The target was a YbaB/EbfC DNA-binding family protein from Actinoplanes: MPQDPDDLLIDWQQRVGQQTEASRELSHRMQQVNGSAESPDGDVVVTVDHAGGLSSLTLADEAMRLYPEELAELIMATNRRAQSRLSEEMGELVKGMFGSDSATTSFIAGTYAEQFPASEDDEREGRGR

The starting binder was a nanobody, numbered here sequentially along its chain: QVQLVETGGGLVQAGGSLRLSCAASGNSFSLYNMGWYRQAPGKQRELVAAISRKGRTLYADSVQGRFTISRDNAKNAVYLQMNSLTPEDTAVYFCNAIRGPVLFPGSENAYWGQGTQVTVSS

Computed backbone of the complex, before any changes:
């Protein structure tokens, strides 16, 4: 690691005097958050890391029966759903740590929601996962 | 892939103002969340202000109402307007870029400038 994450994360100490442990804990917890989703038939499973990057892609044999363009579209749709789930999980994490009304909650949750908006597929399924 | 250069620091009397600029080179500036941090002698580096790629802002309590962060994606630049400066604002100020959605340093995607000195005399 070229930079020491703890040196950078300690900067939160200046914002609230007794939140040093909370700030370090927030950073560690955020880095552990993943988003995961699967296609409607379960043939494609995607996991994204805390930054929204693809960390796992699983294809069932049945997925290989799709035409290449159809499979690509299914993967991309599943990836967007995984990223939407990441945003939801990140929002719940910061609400749990800082409450719904904090400026920090609004900043973090709002930034993830801007980057990874909810998809229509997630809304139709109504699962919210 | 992003290089950051801070300018605009200097010596100013208490009550004065300064405007810091951070010029980014490299590609895809609009994909980055940006921030200003500062480090005074003998202290740890602290967040001053952050701005998301879409303009959402967060400020340290100690600068709220006095400092304003802004960005200009067409010029690949982020700015910090500092008003009502006090000697406690004396520090080296660093610009920071993190590829979204990540907001805080400690990830692999963080880039830093070399810093610009701000000195506020009493």
């Amino acid at each position: 690691m070229p930079q020491d994450p703890d040196d950078l994360l300690i900067d939160w100490q200046q914002r609230v005097g007794q939140q040093t442990e909370a700030s370090r804990e927030l950073s560690h917890r955020m880095q552990q958050v993943n988003g995961s989703a699967e296609s409607p038939d379960g043939d494609v499973v995607v996991t994204v890391d805390h930054a929204g990057g693809l960390s796992s892609l699983t294809l069932a044999d049945e997925a290989m029966r799709l035409y290449p363009e159809e499979l690509a579209e299914l993967i991309m749709a599943t990836n967007r759903r995984a990223q939407s789930r990441l945003s939801e999980e990140m929002g719940e994490l910061v609400k749990g740590m800082f409450g719904s009304d904090s400026a920090t909650t609004s900043f973090i949750a709002g930034t993830y929601a801007e980057q990874f908006p909810a998809s229509e597929d997630d809304e139709r399924e109504g699962r919210g996962r | 892939q992003v290089q950051l250069v801070e300018t605009g620091g200097g010596l100013v009397q208490a009550g004065g103002s300064l405007r810091l600029s951070c010029a980014a080179s490299g590609n895809s500036f609009s994909l980055y969340n940006m921030g200003w941090y500062r480090q005074a002698p003998g202290k740890q580096r602290e967040l001053v202000a952050a701005i998301s790629r879409k303009g959402r802002t967060l400020y340290a309590d100690s600068v709220q109402g006095r400092f304003t962060i802004s960005r200009d994606n067409a010029k690949n630049a982020v700015y910090l307007q500092m008003n009502s400066l006090t000697p406690e604002d004396t520090a080296v100020y660093f610009c920071n870029a993190i590829r979204g959605p990540v907001l805080f340093p400690g990830s692999e995607n963080a880039y830093w400038g070399q810093g610009t000195q701000v000195t506020v005399s009493s």

All structures and binding effects described here were predicted by computation, and none was measured experimentally.

The first step, Arg56→Leu in the binder's CDR2, was predicted to bind more tightly than the starting design. Arginine had lain against target Phe107 and Gly110 and formed a salt bridge with target Glu114. Leucine gave up the salt bridge but still touched all three residues, and binder Lys54 gained a backbone hydrogen bond to Glu114. A compact nonpolar side chain may have suited the surface formed by an aromatic ring and a glycine better than a long charged one. This variant became the parent.

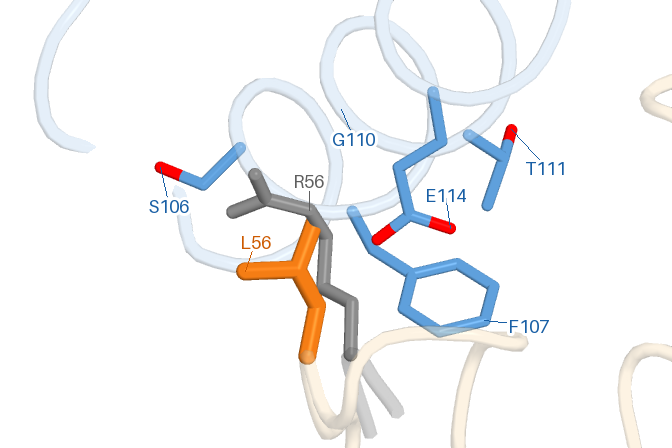
Arg56→Leu is shown with the old side chain in gray, the new one in orange and target residues, including Phe107, Gly110 and Glu114, in blue. Throughout, dashed lines are the polar contacts of just the one model drawn; the discussion ignores those that don't recur across predictions.

With Leu58→Arg, also in CDR2, computed binding went down sharply. The parent's leucine had rested on target Ala103, Thr104 and Phe107, whereas the variant could not be placed reliably on the target. A charge was probably hard to accommodate in this largely nonpolar patch, and Leu58 stayed.

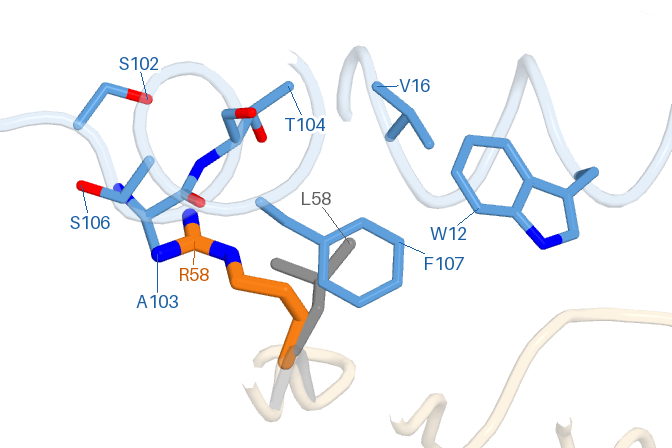
Leu58→Arg is overlaid on the parent's pose near target Ala103, Thr104 and Phe107.

Ser52→Thr in CDR2 was expected to make a much weaker binder and was dropped. Serine had sat against target Phe107 while hydrogen bonding to target Glu114. Threonine preserved the hydroxyl, yet no dependable complex emerged, suggesting that its extra methyl group crowded the site or turned the hydroxyl away from its partner.

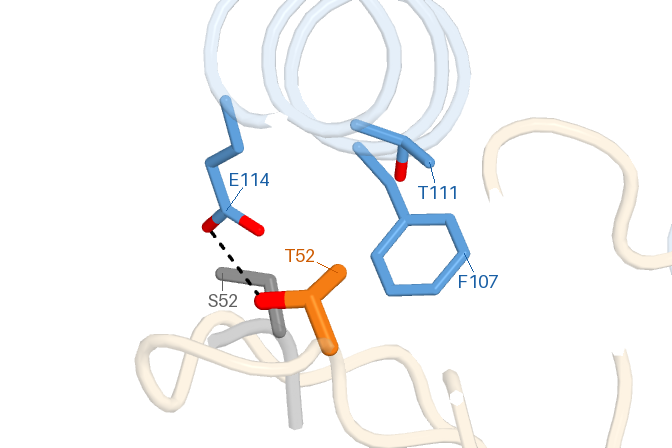
Ser52→Thr is shown beside target Phe107, Thr111 and Glu114.

The Leu58→Ser variant scored far below the parent in the predictions and was set aside. Its binding geometry was uncertain, but a short polar side chain would plausibly have left bare much of the surface that leucine covered on target Ala103, Thr104 and Phe107.

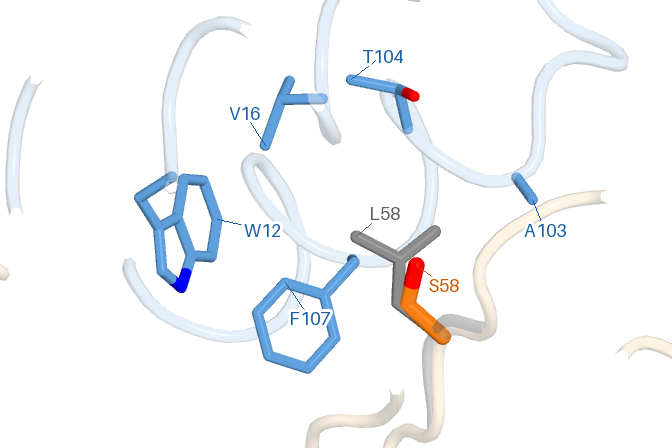
Leu58→Ser is superimposed on the parent's pose, with target Ala103, Thr104 and Phe107 nearby.

The CDR2 pair Ile51→Leu/Leu56→Val was predicted to bind far more weakly, leaving the parent in place. Binder Ile51 had only grazed target Phe107, while Leu56 had contacted target Phe107, Gly110 and Glu114. The variant had no trustworthy bound arrangement. Valine may have been too short, or the change at position 51 may have disturbed the loop, but the two effects could not be separated.

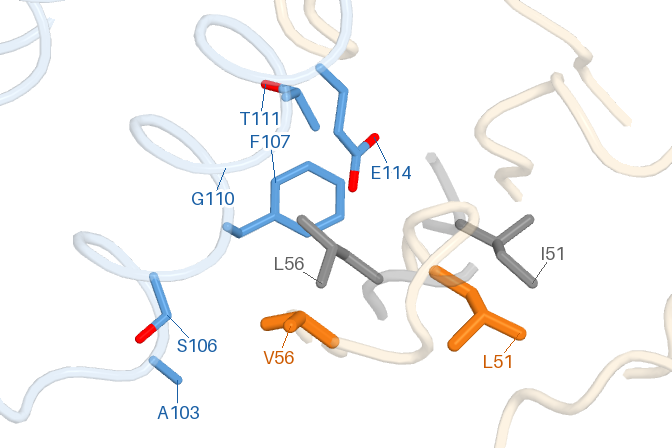
Ile51→Leu/Leu56→Val appears with target Phe107, Gly110 and Glu114.

In CDR3, Val102→Met left computed binding about the same. Valine had made only glancing contact with target Tyr112, and methionine reached target Ser27 and Met30 as the binder shifted its position. The longer side chain thus found new partners without a clear net benefit, and it was not adopted.

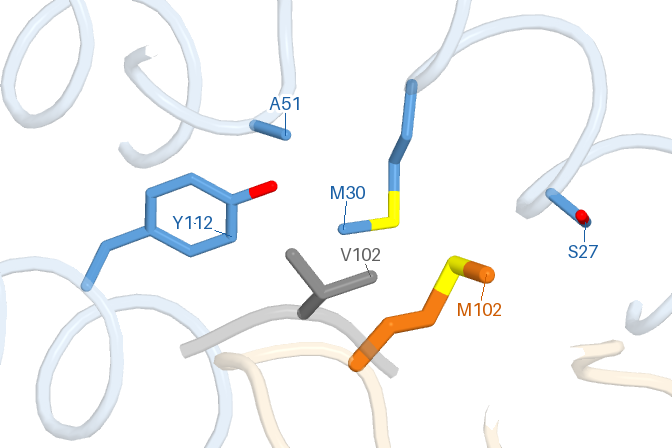
Val102→Met is shown among target Ser27, Met30, Ala51 and Tyr112.

Computed binding fell steeply with Ser52→Trp/Phe104→Asn, which altered both CDR2 and CDR3. In the parent, Ser52 had engaged target Phe107 and Glu114, and binder Phe104 had leaned on target Ser27. The variant yielded no reliable placement and was discarded. Replacing a small hydrogen-bonding residue with a bulky ring was a plausible cause, though the polar substitution at position 104 could also have contributed.

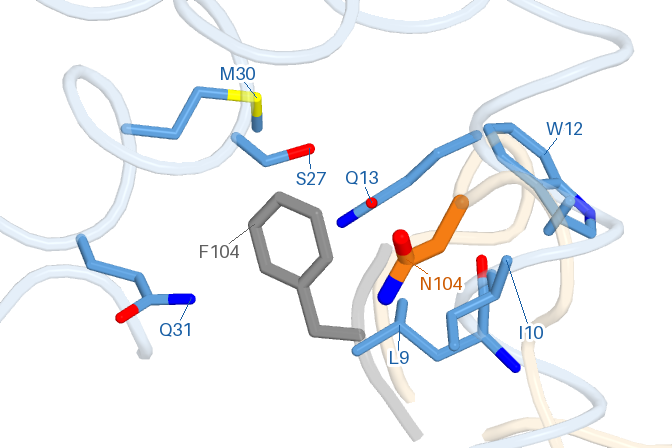
The Phe104→Asn mutation is overlaid on the parent's pose near target Ser27, Met30 and Gln31.

Ser52→Thr/Lys54→Gln was expected to be a far weaker binder than the parent and was not kept. Both original residues had hydrogen bonded to target Glu114, Lys54 through a backbone interaction, and the variant's contacts could not be assigned with confidence. Since Ser52→Thr alone had already caused a large predicted loss, this step said little about glutamine at position 54.

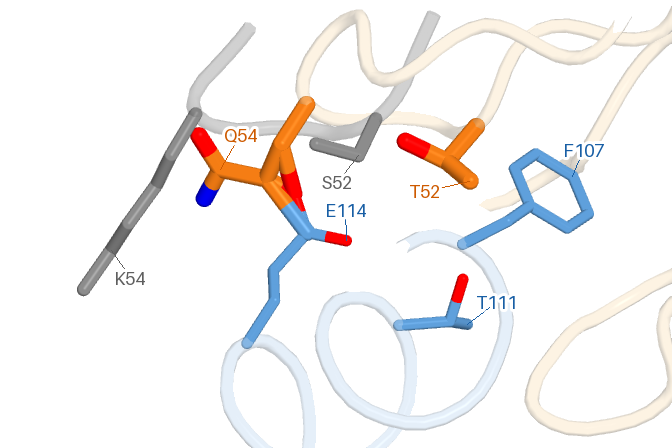
Ser52→Thr/Lys54→Gln is drawn alongside target Phe107, Thr111 and Glu114.

The CDR3 mutations Phe104→Ile/Ser107→Pro scored roughly level with the parent in the predictions. Although the binder moved, isoleucine met target Ser27 as phenylalanine had, and binder position 107 made no lasting contact as either serine or proline. An aromatic ring seemed dispensable at position 104 in this background, but the parent was retained.

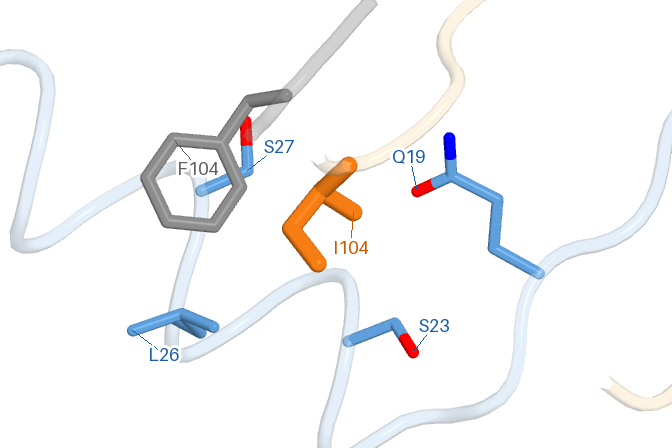
Phe104→Ile is shown near target Ser23, Leu26 and Ser27, with the parent overlaid on the variant's pose.

Phe104→Leu on its own was predicted to bind about as tightly as the parent. The pose shifted and the contact with target Ser27 survived, supporting the idea that several sizeable hydrophobic side chains could serve here. Phenylalanine was carried forward.

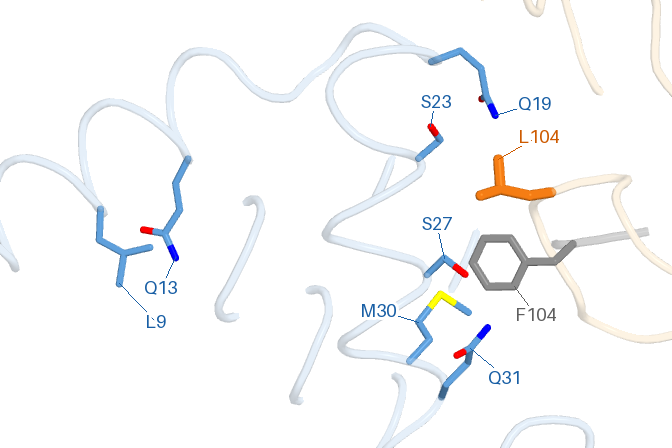
Phe104→Leu appears beside target Ser23, Ser27, Met30 and Gln31.

After Leu58→Gly, computed binding dropped far below that of the parent, and the mutation was rejected. Glycine removed the side chain that had covered target Ala103, Thor104 and Phe107, and no well-defined complex was obtained. Lost hydrophobic contact was the simplest explanation, perhaps compounded by a more flexible backbone.

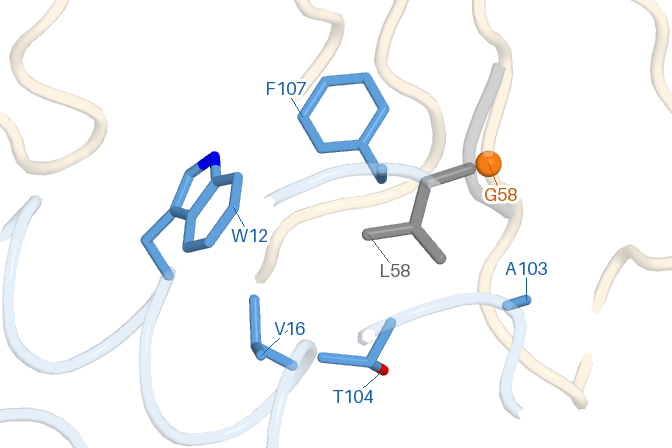
Leu58→Gly is placed on the parent's pose next to target Ala103, Thor104 and Phe107.

Leu58→Phe/Gly100→Tyr was predicted to bind much more weakly and was also left behind. It put aromatic rings in place of the leucine facing target Ala103, Thor104 and Phe107 and of a CDR3 glycine that had no stable target contact. The binding mode became uncertain. Phenylalanine may have fitted the patch poorly, or tyrosine may have distorted CDR3, and neither was tested alone.

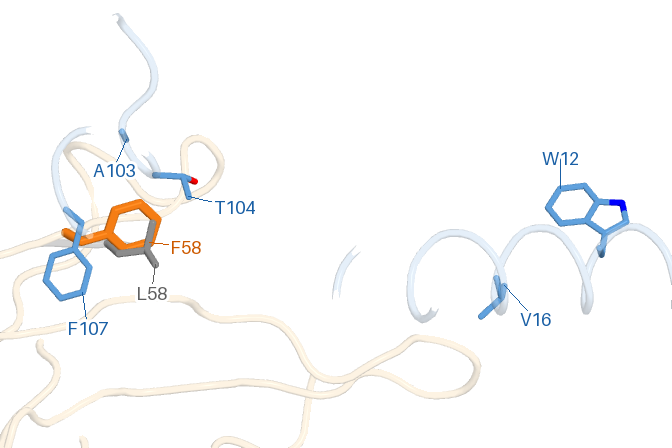
The Leu58→Phe mutation is shown with target Ala103, Thr104 and Phe107.

With Val102→Ser/Pro105→Val in CDR3, computed binding went up, and this variant became the parent. Binder Val102 had brushed target Tyr112, and serine made similarly light contact with target Met30, Thr111 and Tyr112. Pro105 had lacked a steady partner, whereas valine settled against target Met30 and Gln31. As the pose shifted, binder Phe104 gained contact with target Phe107, and binder Arg53 lost a hydrogen bond to target Gln115. The added nonpolar packing may have outweighed that loss, although this step alone could not assign credit to either mutation.

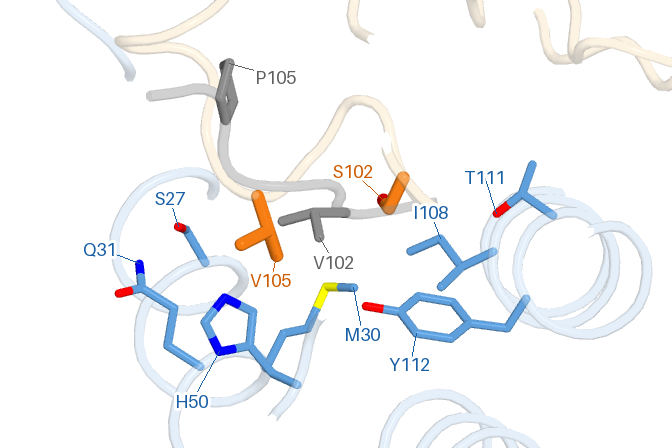
Val102→Ser/Pro105→Val is shown near target Met30, Gln31, Thr111 and Tyr112, with the earlier binder overlaid on the new pose.

Ser102→Lys was expected to give a much weaker binder than the new parent, so serine stayed. Lysine exchanged serine's light contacts for a marginal one with target His50. The binder moved, restoring the hydrogen bond from its Arg53 to target Gln115 but separating its Pro101 from target Ala51, Gln115 and Phe116. Because the similarly long methionine had been tolerated in the earlier background, charge may have mattered more than size.

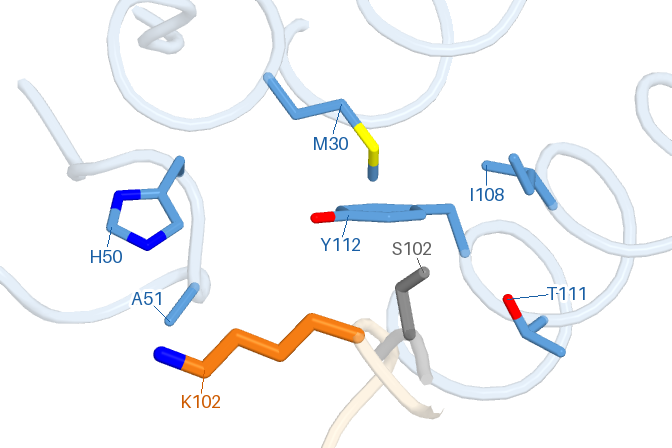
Ser102→Lys is drawn among target Met30, His50, Ala51 and Tyr112.

The reversion Val105→Pro scored below the parent in the predictions. Proline did not maintain valine's contacts with target Met30 and Gln31, and in the altered pose binder Pro101 lost target Ala51 while binder Phe104 lost target Phe107. With Ser102 held constant, this step isolated a predicted benefit from Val105, which was kept. Valine may have helped both through its own packing and by allowing a loop shape that seated its neighbors.

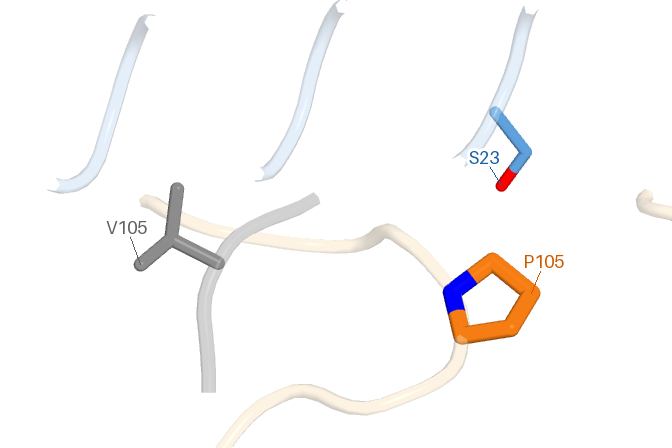
Val105→Pro is shown with target Ser23, with the parent superimposed on the variant's pose.

At the adjacent position, Gly106→Pro was predicted to bind more tightly and became the parent. Glycine had made no persistent contact, proline only skimmed target Ser27 and Gln31, and binder Leu56 lost its contact with target Glu114. These changes did not explain the gain. Proline may instead have stiffened CDR3 in a shape suited to the target.

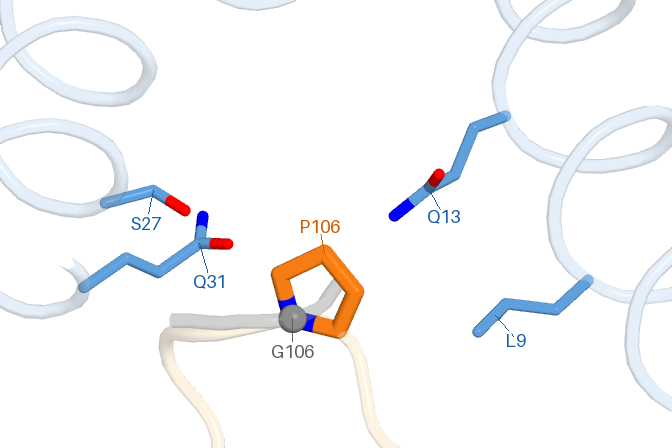
Gly106→Pro appears near target Ser27 and Gln31.

Glu108→Asp in CDR3 made no appreciable difference to computed binding and was not taken forward. Neither side chain held a steady contact with the target, so shortening this acidic residue apparently mattered little.

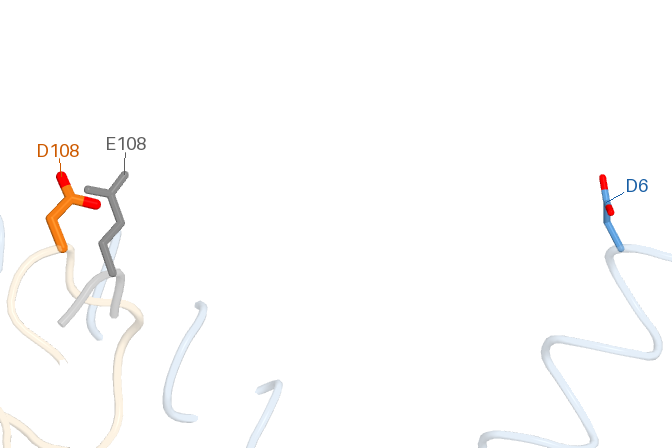
Glu108→Asp is shown with target Asp6.

The best design overall carried Arg56→Leu/Val102→Ser/Pro105→Val/Gly106→Pro. It had a confidently modelled interface and was expected to be a far stronger binder than the starting nanobody.

Its sequence was: QVQLVETGGGLVQAGGSLRLSCAASGNSFSLYNMGWYRQAPGKQRELVAAISRKGLTLYADSVQGRFTISRDNAKNAVYLQMNSLTPEDTAVYFCNAIRGPSLFVPSENAYWGQGTQVTVSS

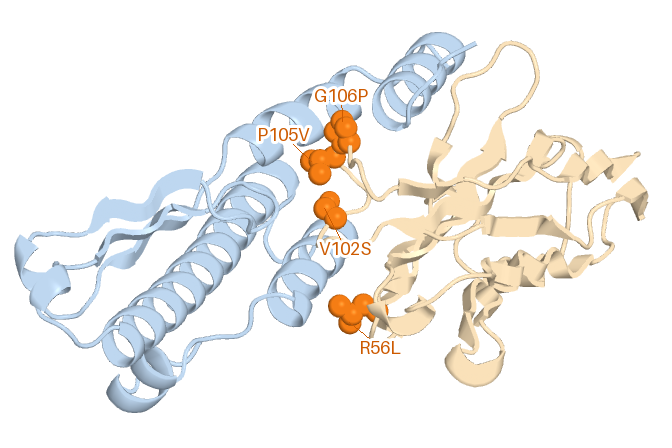
The whole final complex is shown with the target in pale blue, the binder in pale orange and the side chains that differ from the start as orange spheres.

Taken together, the predictions favored a binder that surrounded target Phe107 with mostly nonpolar side chains, supplied by Ala50, Ser52, Leu56 and Leu58 in CDR2 and by Leu103 and Phe104 in CDR3. Binder position 52 appeared to need a small side chain able to hydrogen bond with target Glu114, alongside the backbone hydrogen bond involving Lys54. Leucine was preferred to arginine at position 56, despite the lost salt bridge, and to charged or small residues at position 58.

In CDR3, the favored design set Pro101 against target Ala51, Tyr112, Gln115 and Phe116, with a backbone hydrogen bond to target Thr111, and an uncharged Ser102 against target Tyr112. Binder Phe104 also met target Leu26 and Ile108 and made a backbone hydrogen bond to target Ser27; aliphatic replacements there had been tolerated, but were tried only before the loop changed. Binder Val105 covered target Ser27, Met30, Gln31 and His50, and proline was favored at position 106 but not at 105. Framework Gln44 contacted target Gln19 and Thr20, and framework Arg45 contacted target Val16, though neither position was varied.

The predictions argued against enlarging binder Ser52, even by a methyl group, against shrinking Leu58, and against placing a positive charge at position 58 or 102. They favored preserving the close CDR2 fit around target Phe107 and Glu114 while extending CDR3 packing toward target Met30 and Gln31.